Target, a BLUF domain protein from Methylophaga: MYSITYVSKATEDYSQAQLLALLEVCHRNNLRDKLTGQLLYKDREFMQVLEGDEMVLKRVFEKICRDKRHKNILILDEGFIQQREFDDWSMGFNNLDEELQHHIPGYSDILNYPLTGHEFQAQPSLAQKLLLSFKSPPPV

Starting binder, an antibody Fv: VH: EVKLVESGGDLVKPGGSLKLSCAASGFTFSSFRMSWVRQTPDKRLEWVATIFARTGSTYYPDSVKGRFTISRDNAKNTLYLQIDSLKSEDTAIYFCARLFYYGDSAYWGQGTSVTVSS VL: DIVMTQSPATLSVTPGDRVSLSCRASQTIGTQLHWYQQKSHESPRLLIKFADTLISGIPSRFSGSGSGSDFTLSINSVEPEDVGVYYCQNSRGHPYTFGGGTKLEIK

Backbone model:
């Protein structure tokens, strides 16, 4: 099992409709490729943890690096892991209508609420801790 | 506040070994990739090692690969650099660094001095 | 390895001058270029990330520009506290490499 964690800068301030379109494409492609993890978008920045087969994940990441929707890609972590830490792949971003959240496959509401144990168990994994730092950046 | 404190620098002979330590505080150490950067007497900076937090994967430039080993102890919030087969070219101030992350800044310690002299 | 070449090696200026420091990468790195300042007896301090993004708490007289292989750090009105050595660093991939530095000094 392999994992890549990265951050990047969005090339524009994406609308809810654009983020939903990105979610739909990524959710379909990652399901096909048996990739799990989470993509977060906040304040024109992306952060993603991906988990899956090494060859598949590296091929997908090369496509991610060529994607014009973002730039300044920085790998925060990469290498082998013992097991998946996510059951599926999801995408989190703010301002989605609450009624729509229940009908959009792959949407995560993680950014809409304060840090809780509900989304992650009382003992979150290292990958979950890294994603939580994106939600509430450390104080200056 | 983010704080990084290096220790373990010394005067050593060529072919010797040394282990550097970096005590970290003020942030969730276990969540951040960590690096060692050295500054040679001519003031040049050279990145010499990185260790990732989750995967534990390590990276080195060719100049030190096979001789330097970066490691971490997340329970002690401590970063290490094992330096083997020391050469005179390894004489430098060694900095522990948390390179910039999704936050706005990067943090460096004060450095620890390694001198390789016969 | 990506070689980072900085020029000039030394820049002597009068307070209030506008200055530009050059950094060139041996191959294209997009905007994966960062600028550090090191004052005497201090550790390096990050000024600018990703070519043009000013770090919080850094004075607005500092700015960065460029993409691809040619990058510039500008100080639009030099102050005496700006004395030090300025380094560029690439982060496109391993190994991360630094330029040789530009020493800024006051006449």
């Amino acid at each position: 099992m392999y994992s890549i964690t990265y951050v990047s800068k969005a090339t524009e301030d994406y609308s809810q409709a654009q983020l939903l379109a990105l979610l739909e494409v990524c959710h379909r492609n990652n399901l096909r490729d048996k990739l799990t993890g989470q993509l977060l978008y906040k304040d024109r920045e992306f952060m993603q943890v991906l988990e899956g087969d090494e060859m598949v994940l590296k091929r997908v990441f090369e496509k991610i690096c060529r994607d014009k929707r973002h730039k300044n890609i920085l790998i925060l972590d990469e290498g082998f892991i013992q097991q998946r830490e996510f059951d599926d792949w999801s995408m989190g971003f703010n301002n989605l209508d609450e009624e729509l959240q229940h009908h959009i496959p792959g949407y995560s509401d993680i950014l809409n609420y304060p840090l809780t144990g509900h989304e992650f168990q009382a003992q979150p994994s290292l990958a979950q801790k890294l994603l939580l730092s994106f939600k509430s950046p450390p104080p200056v | 506040e983010v704080k990084l404190v290096e220790s373990g620098g010394d005067l050593v002979k060529p072919g010797g070994s040394l282990k550097l330590s970096c005590a970290a505080s003020g942030f969730t150490f276990s969540s951040f990739r960590m690096s060692w950067v050295r500054q040679t007497p001519d003031k040049r900076l050279e990145w010499v090692a990185t260790i990732f937090a989750r995967t534990g994967s390590t990276y080195y430039p060719d100049s030190v690969k096979g001789r330097f080993t970066i490691s971490r102890d997340n329970a002690k919030n401590t970063l290490y650099l094992q330096i083997d087969s020391l050469k005179s070219e390894d004489t430098a101030i060694y900095f522990c660094a948390r390179l910039f992350y999704y936050g706005d800044s990067a943090y460096w310690g004060q450095g620890t001095s390694v001198t390789v002299s016969s | 390895d990506i070689v980072m070449t900085q020029s000039p090696a030394t820049l002597s200026v009068t307070p209030g001058d506008r200055v530009s420091l050059s950094c060139r990468a041996s191959q294209t790195i997009g905007t994966q270029l960062h600028w550090y300042q090191q004052k005497s007896h201090e550790s390096p301090r990050l000024l600018i990330k990703f070519a043009d993004t000013l770090i919080s708490g850094i004075p607005s007289r500092f700015s960065g520009s460029g993409s691809g292989s040619d990058f510039t750090l500008s100080i639009n009105s030099v102050e005496p506290e700006d004395v030090g050595v300025y380094y560029c660093q690439n982060s496109r991939g391993h190994p991360y490499t630094f330029g040789g530095g530009t020493k800024l000094e006051i006449k």

The site centres on the target's stretch from N72 to G79, much of it β-strand, with the helical residues L126, L130, S133 and F134 nearby. The heavy chain's CDR-H2 lies along L76 to G79, CDR-H3 reaches from L74 to E45 and F134, and the light chain meets N72 and I73. Binder residues carry the prefix H: or L: and are numbered sequentially along each chain; target residues have no prefix. Every structure and outcome described here is computed, not measured. Each step mutates the incumbent, the best design so far, and is judged against it.

The first step combines H:S57→T and H:G103→R. The serine hydrogen-bonds to the backbone of E78, while the glycine has no steady contact. The pair is predicted to boost binding and becomes the incumbent. H:T57 keeps the hydrogen bond, and H:R103 forms a salt bridge with E45 and packs against P138. Arginine's long stem and charged tip plausibly suit a carboxylate beside prolines, although this step cannot divide the credit between the mutations.

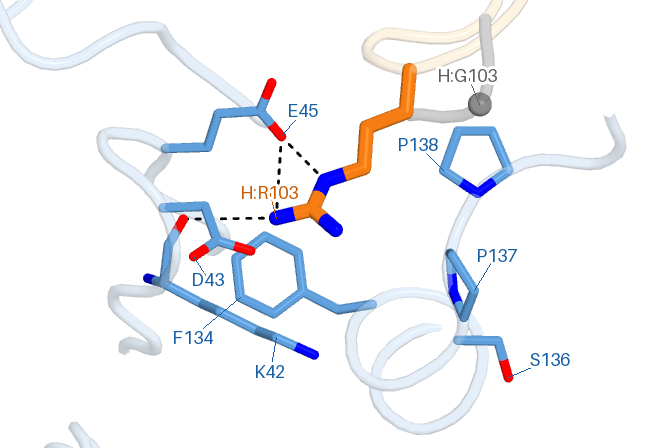
H:G103→R near E45, F134 and S136 to P138, with the old side chain gray, the new one orange and target residues blue. Dashes in these pictures mark polar contacts in a single prediction; the discussion ignores those that don't recur across predictions.

Step 2 makes H:Y59→R, replacing a tyrosine that only grazes E78. Predicted affinity is essentially unchanged, and the incumbent stays. The arginine also just brushes E78 and forms no salt bridge, which suggests that placing an opposite charge nearby is not enough.

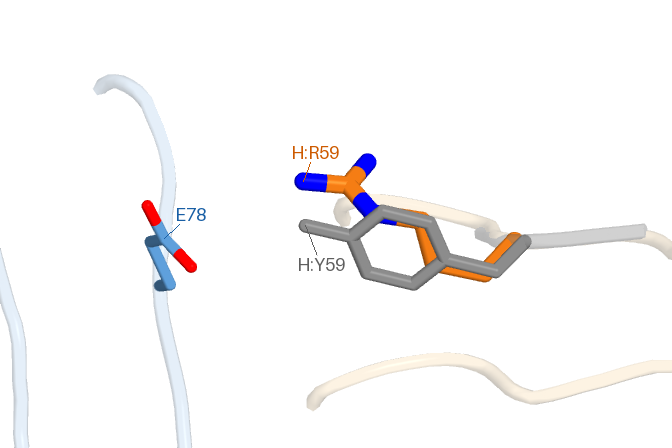
H:Y59→R beside E78.

In step 3, H:F52→L changes a CDR-H2 ring that lies across I75, L76, D77 and E78. The variant is predicted to bind far worse and is dropped. It has no reliably modelled pose, so its contacts cannot be read. Leucine is hydrophobic too, but it probably lacks the broad, flat face needed to cover this strand.

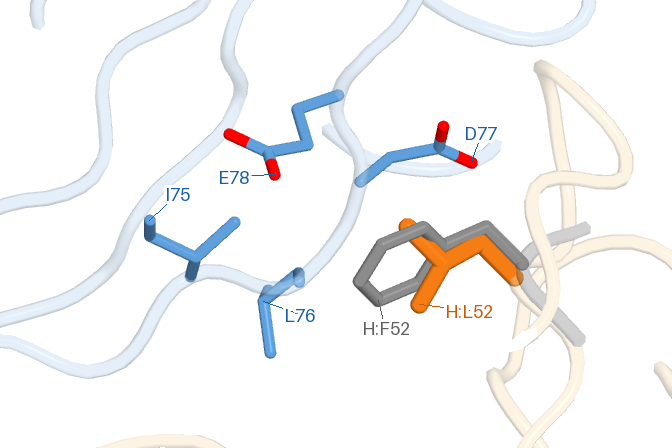
H:F52→L with I75 to E78.

Step 4 pairs H:S31→D with H:F100→Y. The serine is in marginal contact with L130, and the phenylalanine rests on L74. Predicted affinity increases, and both mutations are carried forward. H:D31 packs on L126 and forms a salt bridge with K129, while H:Y100 still covers L74. The new charge pair is an attractive explanation, but neither mutation is tested alone.

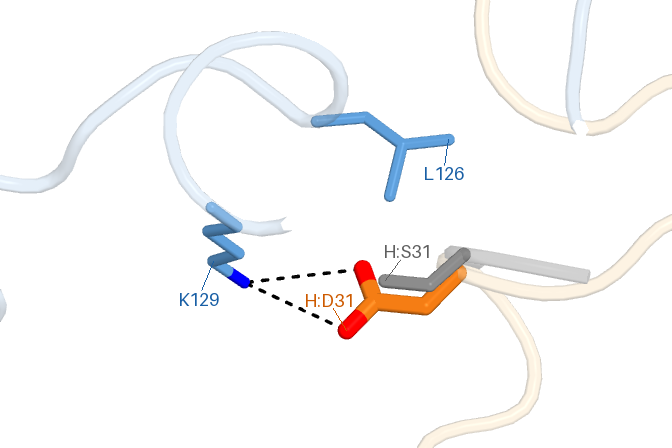
H:S31→D near L126 and K129, with the old binder laid onto the new pose.

Step 5 is H:R54→G. This arginine packs against I81 and L126, makes a salt bridge with E85, and hydrogen-bonds to D77 through the backbone. Removing its side chain is predicted to boost binding, giving a new incumbent. The backbone bond survives, and neighbouring H:T55 gains hydrogen bonds and packing with D77, although H:A53 loses its backbone bond there. Glycine's flexibility may let the loop settle against the strand, a fit apparently worth more than the arginine's contacts.

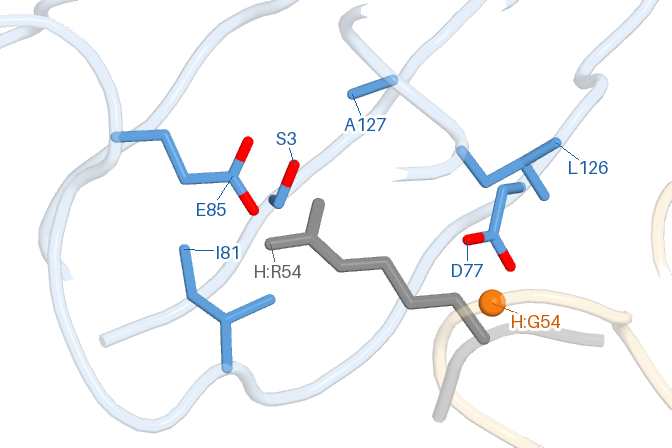
H:R54→G among S3, D77, I81, E85, L126 and A127.

Step 6 tries H:R103→W. By now the arginine pairs with E45, hydrogen-bonds to the backbone of S136, and lies against P138 and P139. Predicted affinity decreases sharply, so the arginine stays. Tryptophan retains only the packing on P138. Aromatic rings often stack well on proline, but here that seems a poor exchange for the polar interactions.

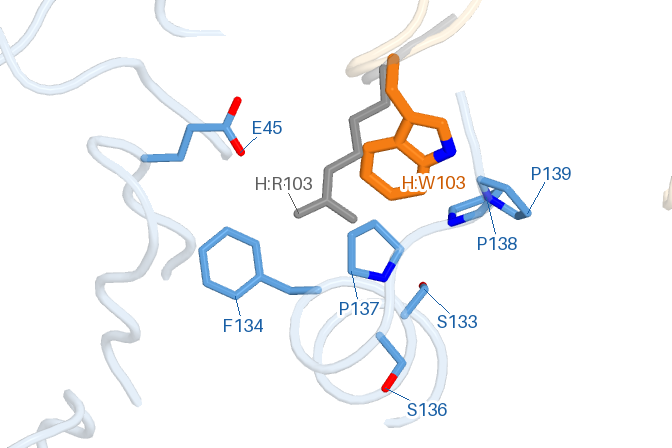
H:R103→W near E45, S133, F134 and S136 to P139.

Step 7 joins H:F52→G to L:F50→I. The heavy-chain ring covers I75 to E78, and the light-chain ring rests on N72. This design is predicted to bind much worse and is set aside. H:G52 scarcely reaches D77, H:T55 loses some of its hold on that residue, and H:T57 shifts from E78 toward G79 and F80. L:I50 still packs on N72 and adds L74. The missing heavy-chain ring is the likelier cause, given step 3, though the mutations are not separated.

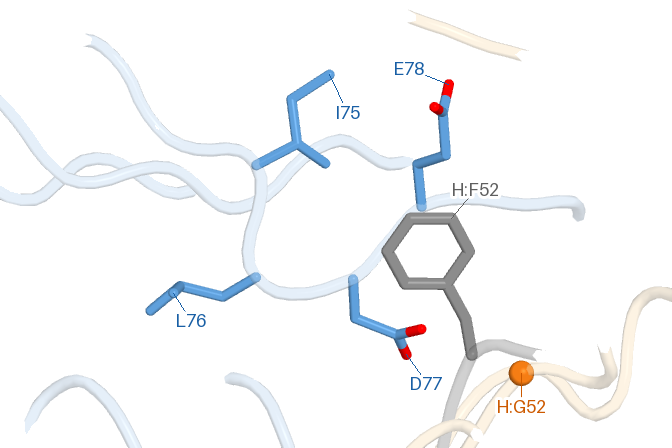
H:F52→G with I75 to E78.

In step 8, H:Y100→V accompanies H:R103→G, changing the ring on L74 and the arginine that spans E45 to P139. Together they are predicted to diminish binding greatly, and the incumbent stands. Valine hardly touches L74, and glycine makes no lasting contact. Both sides of CDR-H3 appear to lose their reach, and either loss could contribute.

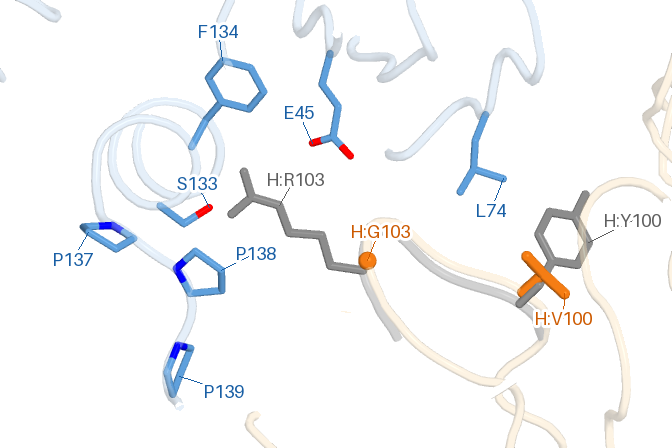
H:Y100→V and H:R103→G with E45, L74, S133, F134 and P137 to P139.

Step 9 makes H:L99→M and L:G30→D, at positions with no steady target contact. Predicted affinity holds about level, and neither is kept. The new residues also stay clear of the target. Nearby, H:Y100 moves from L74 to L76 and H:Y102 loses a hydrogen bond to E45, suggesting that CDR-H3 tolerates small rearrangements.

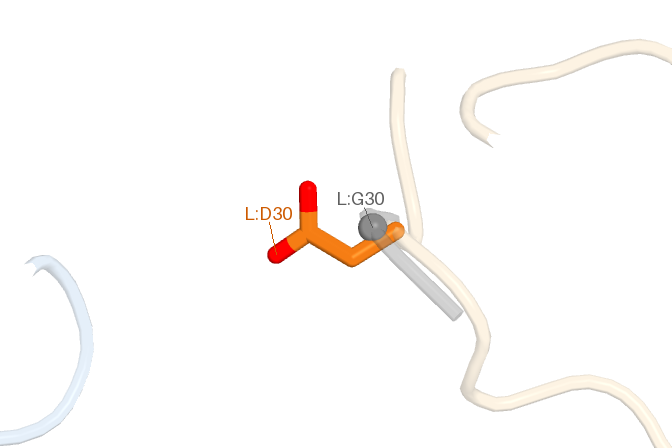
L:G30→D, with no target residue close enough to draw.

Step 10 returns to the arginine that meets E45, S136 and the prolines, with H:R103→N. The mutation is predicted to diminish binding and is discarded. Asparagine makes no steady contact, presumably because it is short and uncharged. With both a bulky aromatic and a small polar residue falling behind, the position seems to favour arginine's combination of length and positive charge.

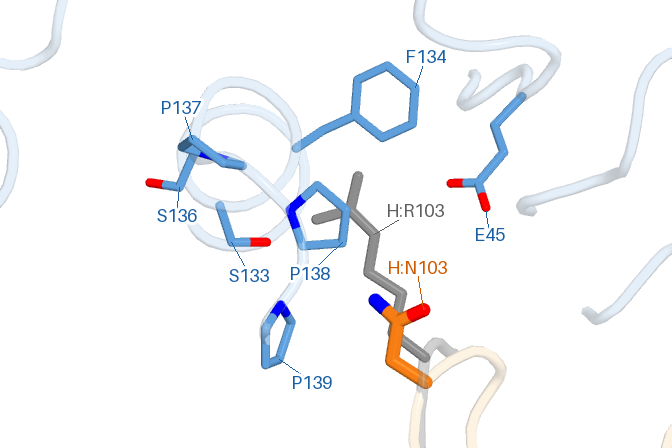
H:R103→N near E45, S133, F134 and S136 to P139.

Step 11 takes L:G30→D alone, again replacing a glycine that does not engage the target. The variant is predicted to bind about as well as the incumbent, which remains. The aspartate finds no partner. H:Y102 again gives up its bond to E45 while gaining contact with L76, so that bond may be dispensable.

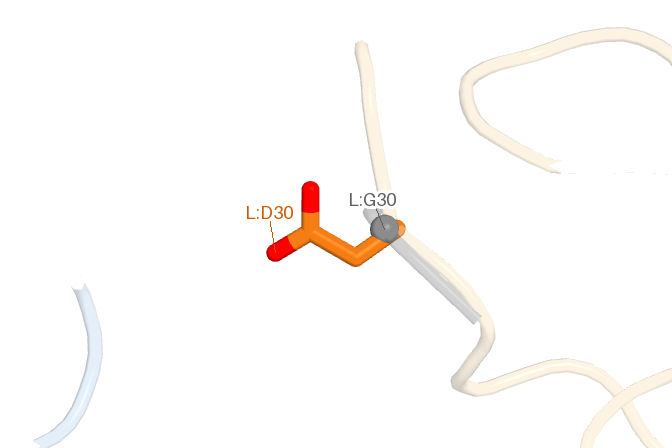
L:G30→D, too far from the target for any of its residues to be drawn.

Step 12 adds a hydroxyl to the rings on I75 to E78 and on N72, through H:F52→Y and L:F50→Y. There is no appreciable change in predicted affinity, and the phenylalanines are retained. Each tyrosine packs on the same residues as its predecessor. The ring appears to be what matters, with the hydroxyls tolerated but making no new bond.

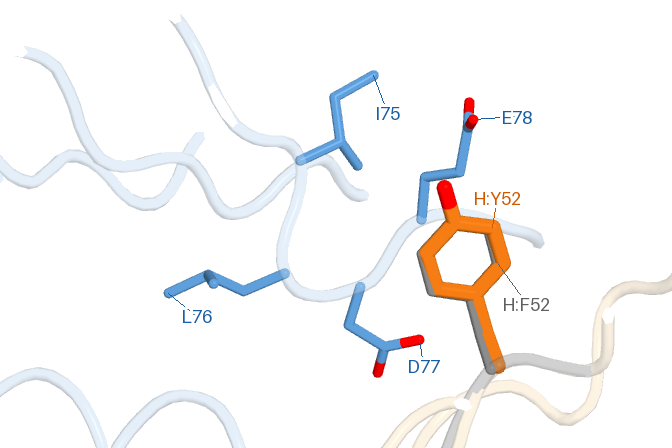
H:F52→Y with I75 to E78.

Step 13 combines H:Y100→N with L:R92→E. The tyrosine packs on L74, and the arginine sits close to the like charge of R66. Predicted affinity decreases steeply, and the pair is rejected. H:N100 only skims L74 and L76, while L:E92 forms no steady contact, so reversing the charge yields no salt bridge. Lost hydrophobic cover probably outweighs any relief from repulsion, though the glutamate's own effect is unknown.

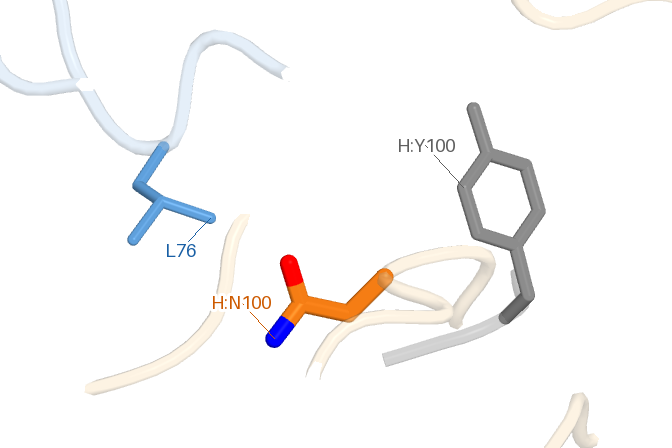
H:Y100→N near L76, with the old binder laid onto the new pose.

Step 14 applies H:F52→L and H:Y100→D to the rings over I75 to E78 and over L74. The result is predicted to bind far worse, leaving the incumbent in place. H:L52 reaches D77 and E78 but no longer I75 or L76, H:D100 makes no steady contact, and H:R103 loses its salt bridge. Aspartate is a poor partner for leucine, but H:F52→L is very costly even alone, so the aspartate's share is uncertain.

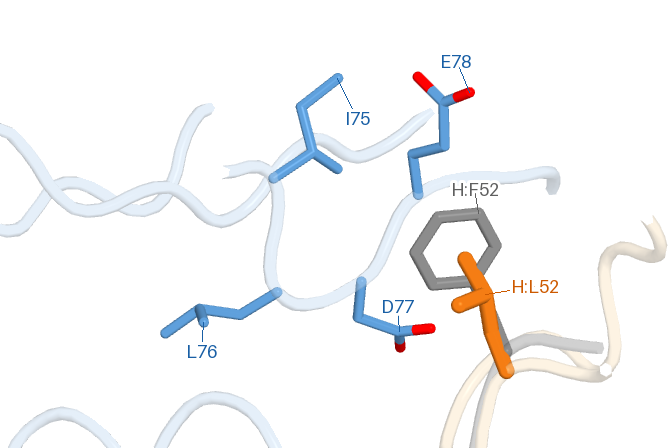
H:F52→L against I75 to E78.

Step 15 makes H:D31→E and H:A53→N. The aspartate contacts L126 and pairs with K129, while the alanine lightly touches D77 and L126. The design is predicted to bind worse and is not adopted. Both new residues pack on L126, but the salt bridge to K129 disappears and H:T55 stops packing on D77. Glutamate may be too long for the charge pair, or asparagine may crowd the loop.

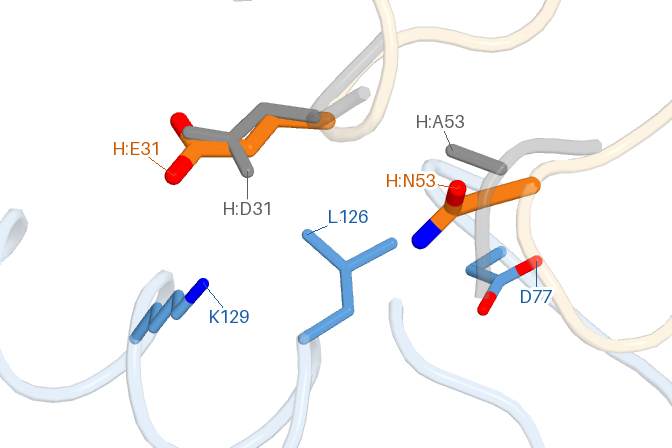
H:D31→E and H:A53→N near D77, L126 and K129.

Step 16 replaces the ring on N72 through L:F50→E. Predicted affinity decreases, and the phenylalanine stays. Glutamate has no steady contact, and in the heavy chain H:F52 loses L76 and H:Y100 loses L74. The light-chain ring may therefore help to seat the whole binder, a role that a flexible, charged side chain fills poorly.

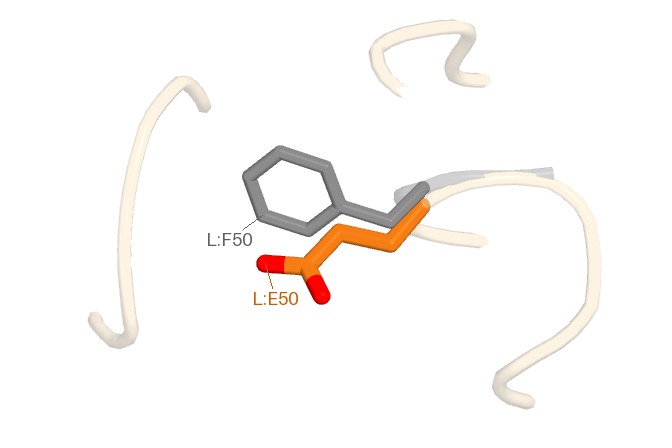
L:F50→E, with the old binder laid onto the new pose and no target residue close enough to draw.

The best design overall is the incumbent from step 5, carrying H:S31→D, H:R54→G, H:S57→T, H:F100→Y and H:G103→R. It is predicted to bind far better than the starting Fv, and its interface is modelled with confidence.

Final binder: VH: EVKLVESGGDLVKPGGSLKLSCAASGFTFSDFRMSWVRQTPDKRLEWVATIFAGTGTTYYPDSVKGRFTISRDNAKNTLYLQIDSLKSEDTAIYFCARLYYYRDSAYWGQGTSVTVSS VL: DIVMTQSPATLSVTPGDRVSLSCRASQTIGTQLHWYQQKSHESPRLLIKFADTLISGIPSRFSGSGSGSDFTLSINSVEPEDVGVYYCQNSRGHPYTFGGGTKLEIK

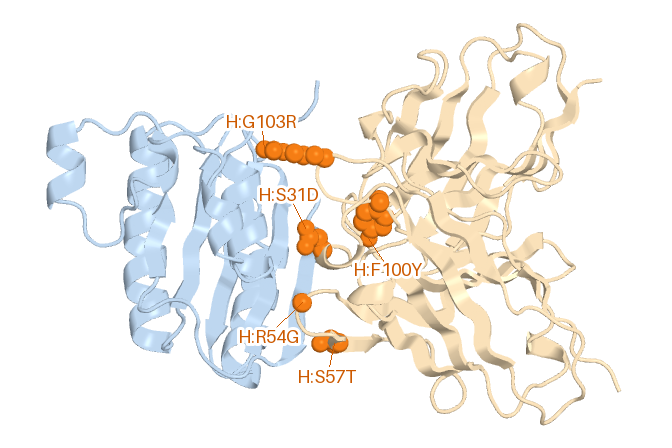
The whole final complex, with the target pale blue, the binder pale orange and side chains that differ from the start as orange spheres.

Against this target, the predictions favour aromatic cover along the strand and charges that actually reach their partners. H:52 needs a ring across I75 to E78, either phenylalanine or tyrosine, and L:50 accepts the same residues on N72. A ring at H:100 over L74 also looks preferable, although its smaller replacements are only tested alongside other mutations. H:103 favours arginine, linking E45 with S136 and the prolines, and H:31 appears suited to aspartate facing K129. Glycine is preferred to arginine at H:54, with H:T55 and H:T57 hydrogen-bonding to D77 and E78. H:Y101 and H:Y102, never varied, pack on L76 and on V7, M47 and F134, respectively.

The predictions argue against shrinking the rings or exchanging them for acids, against tryptophan or asparagine at H:103, and against enlarging H:31 and H:53 together. Charges added where they find no partner, as at H:59 and L:30, bring no predicted gain.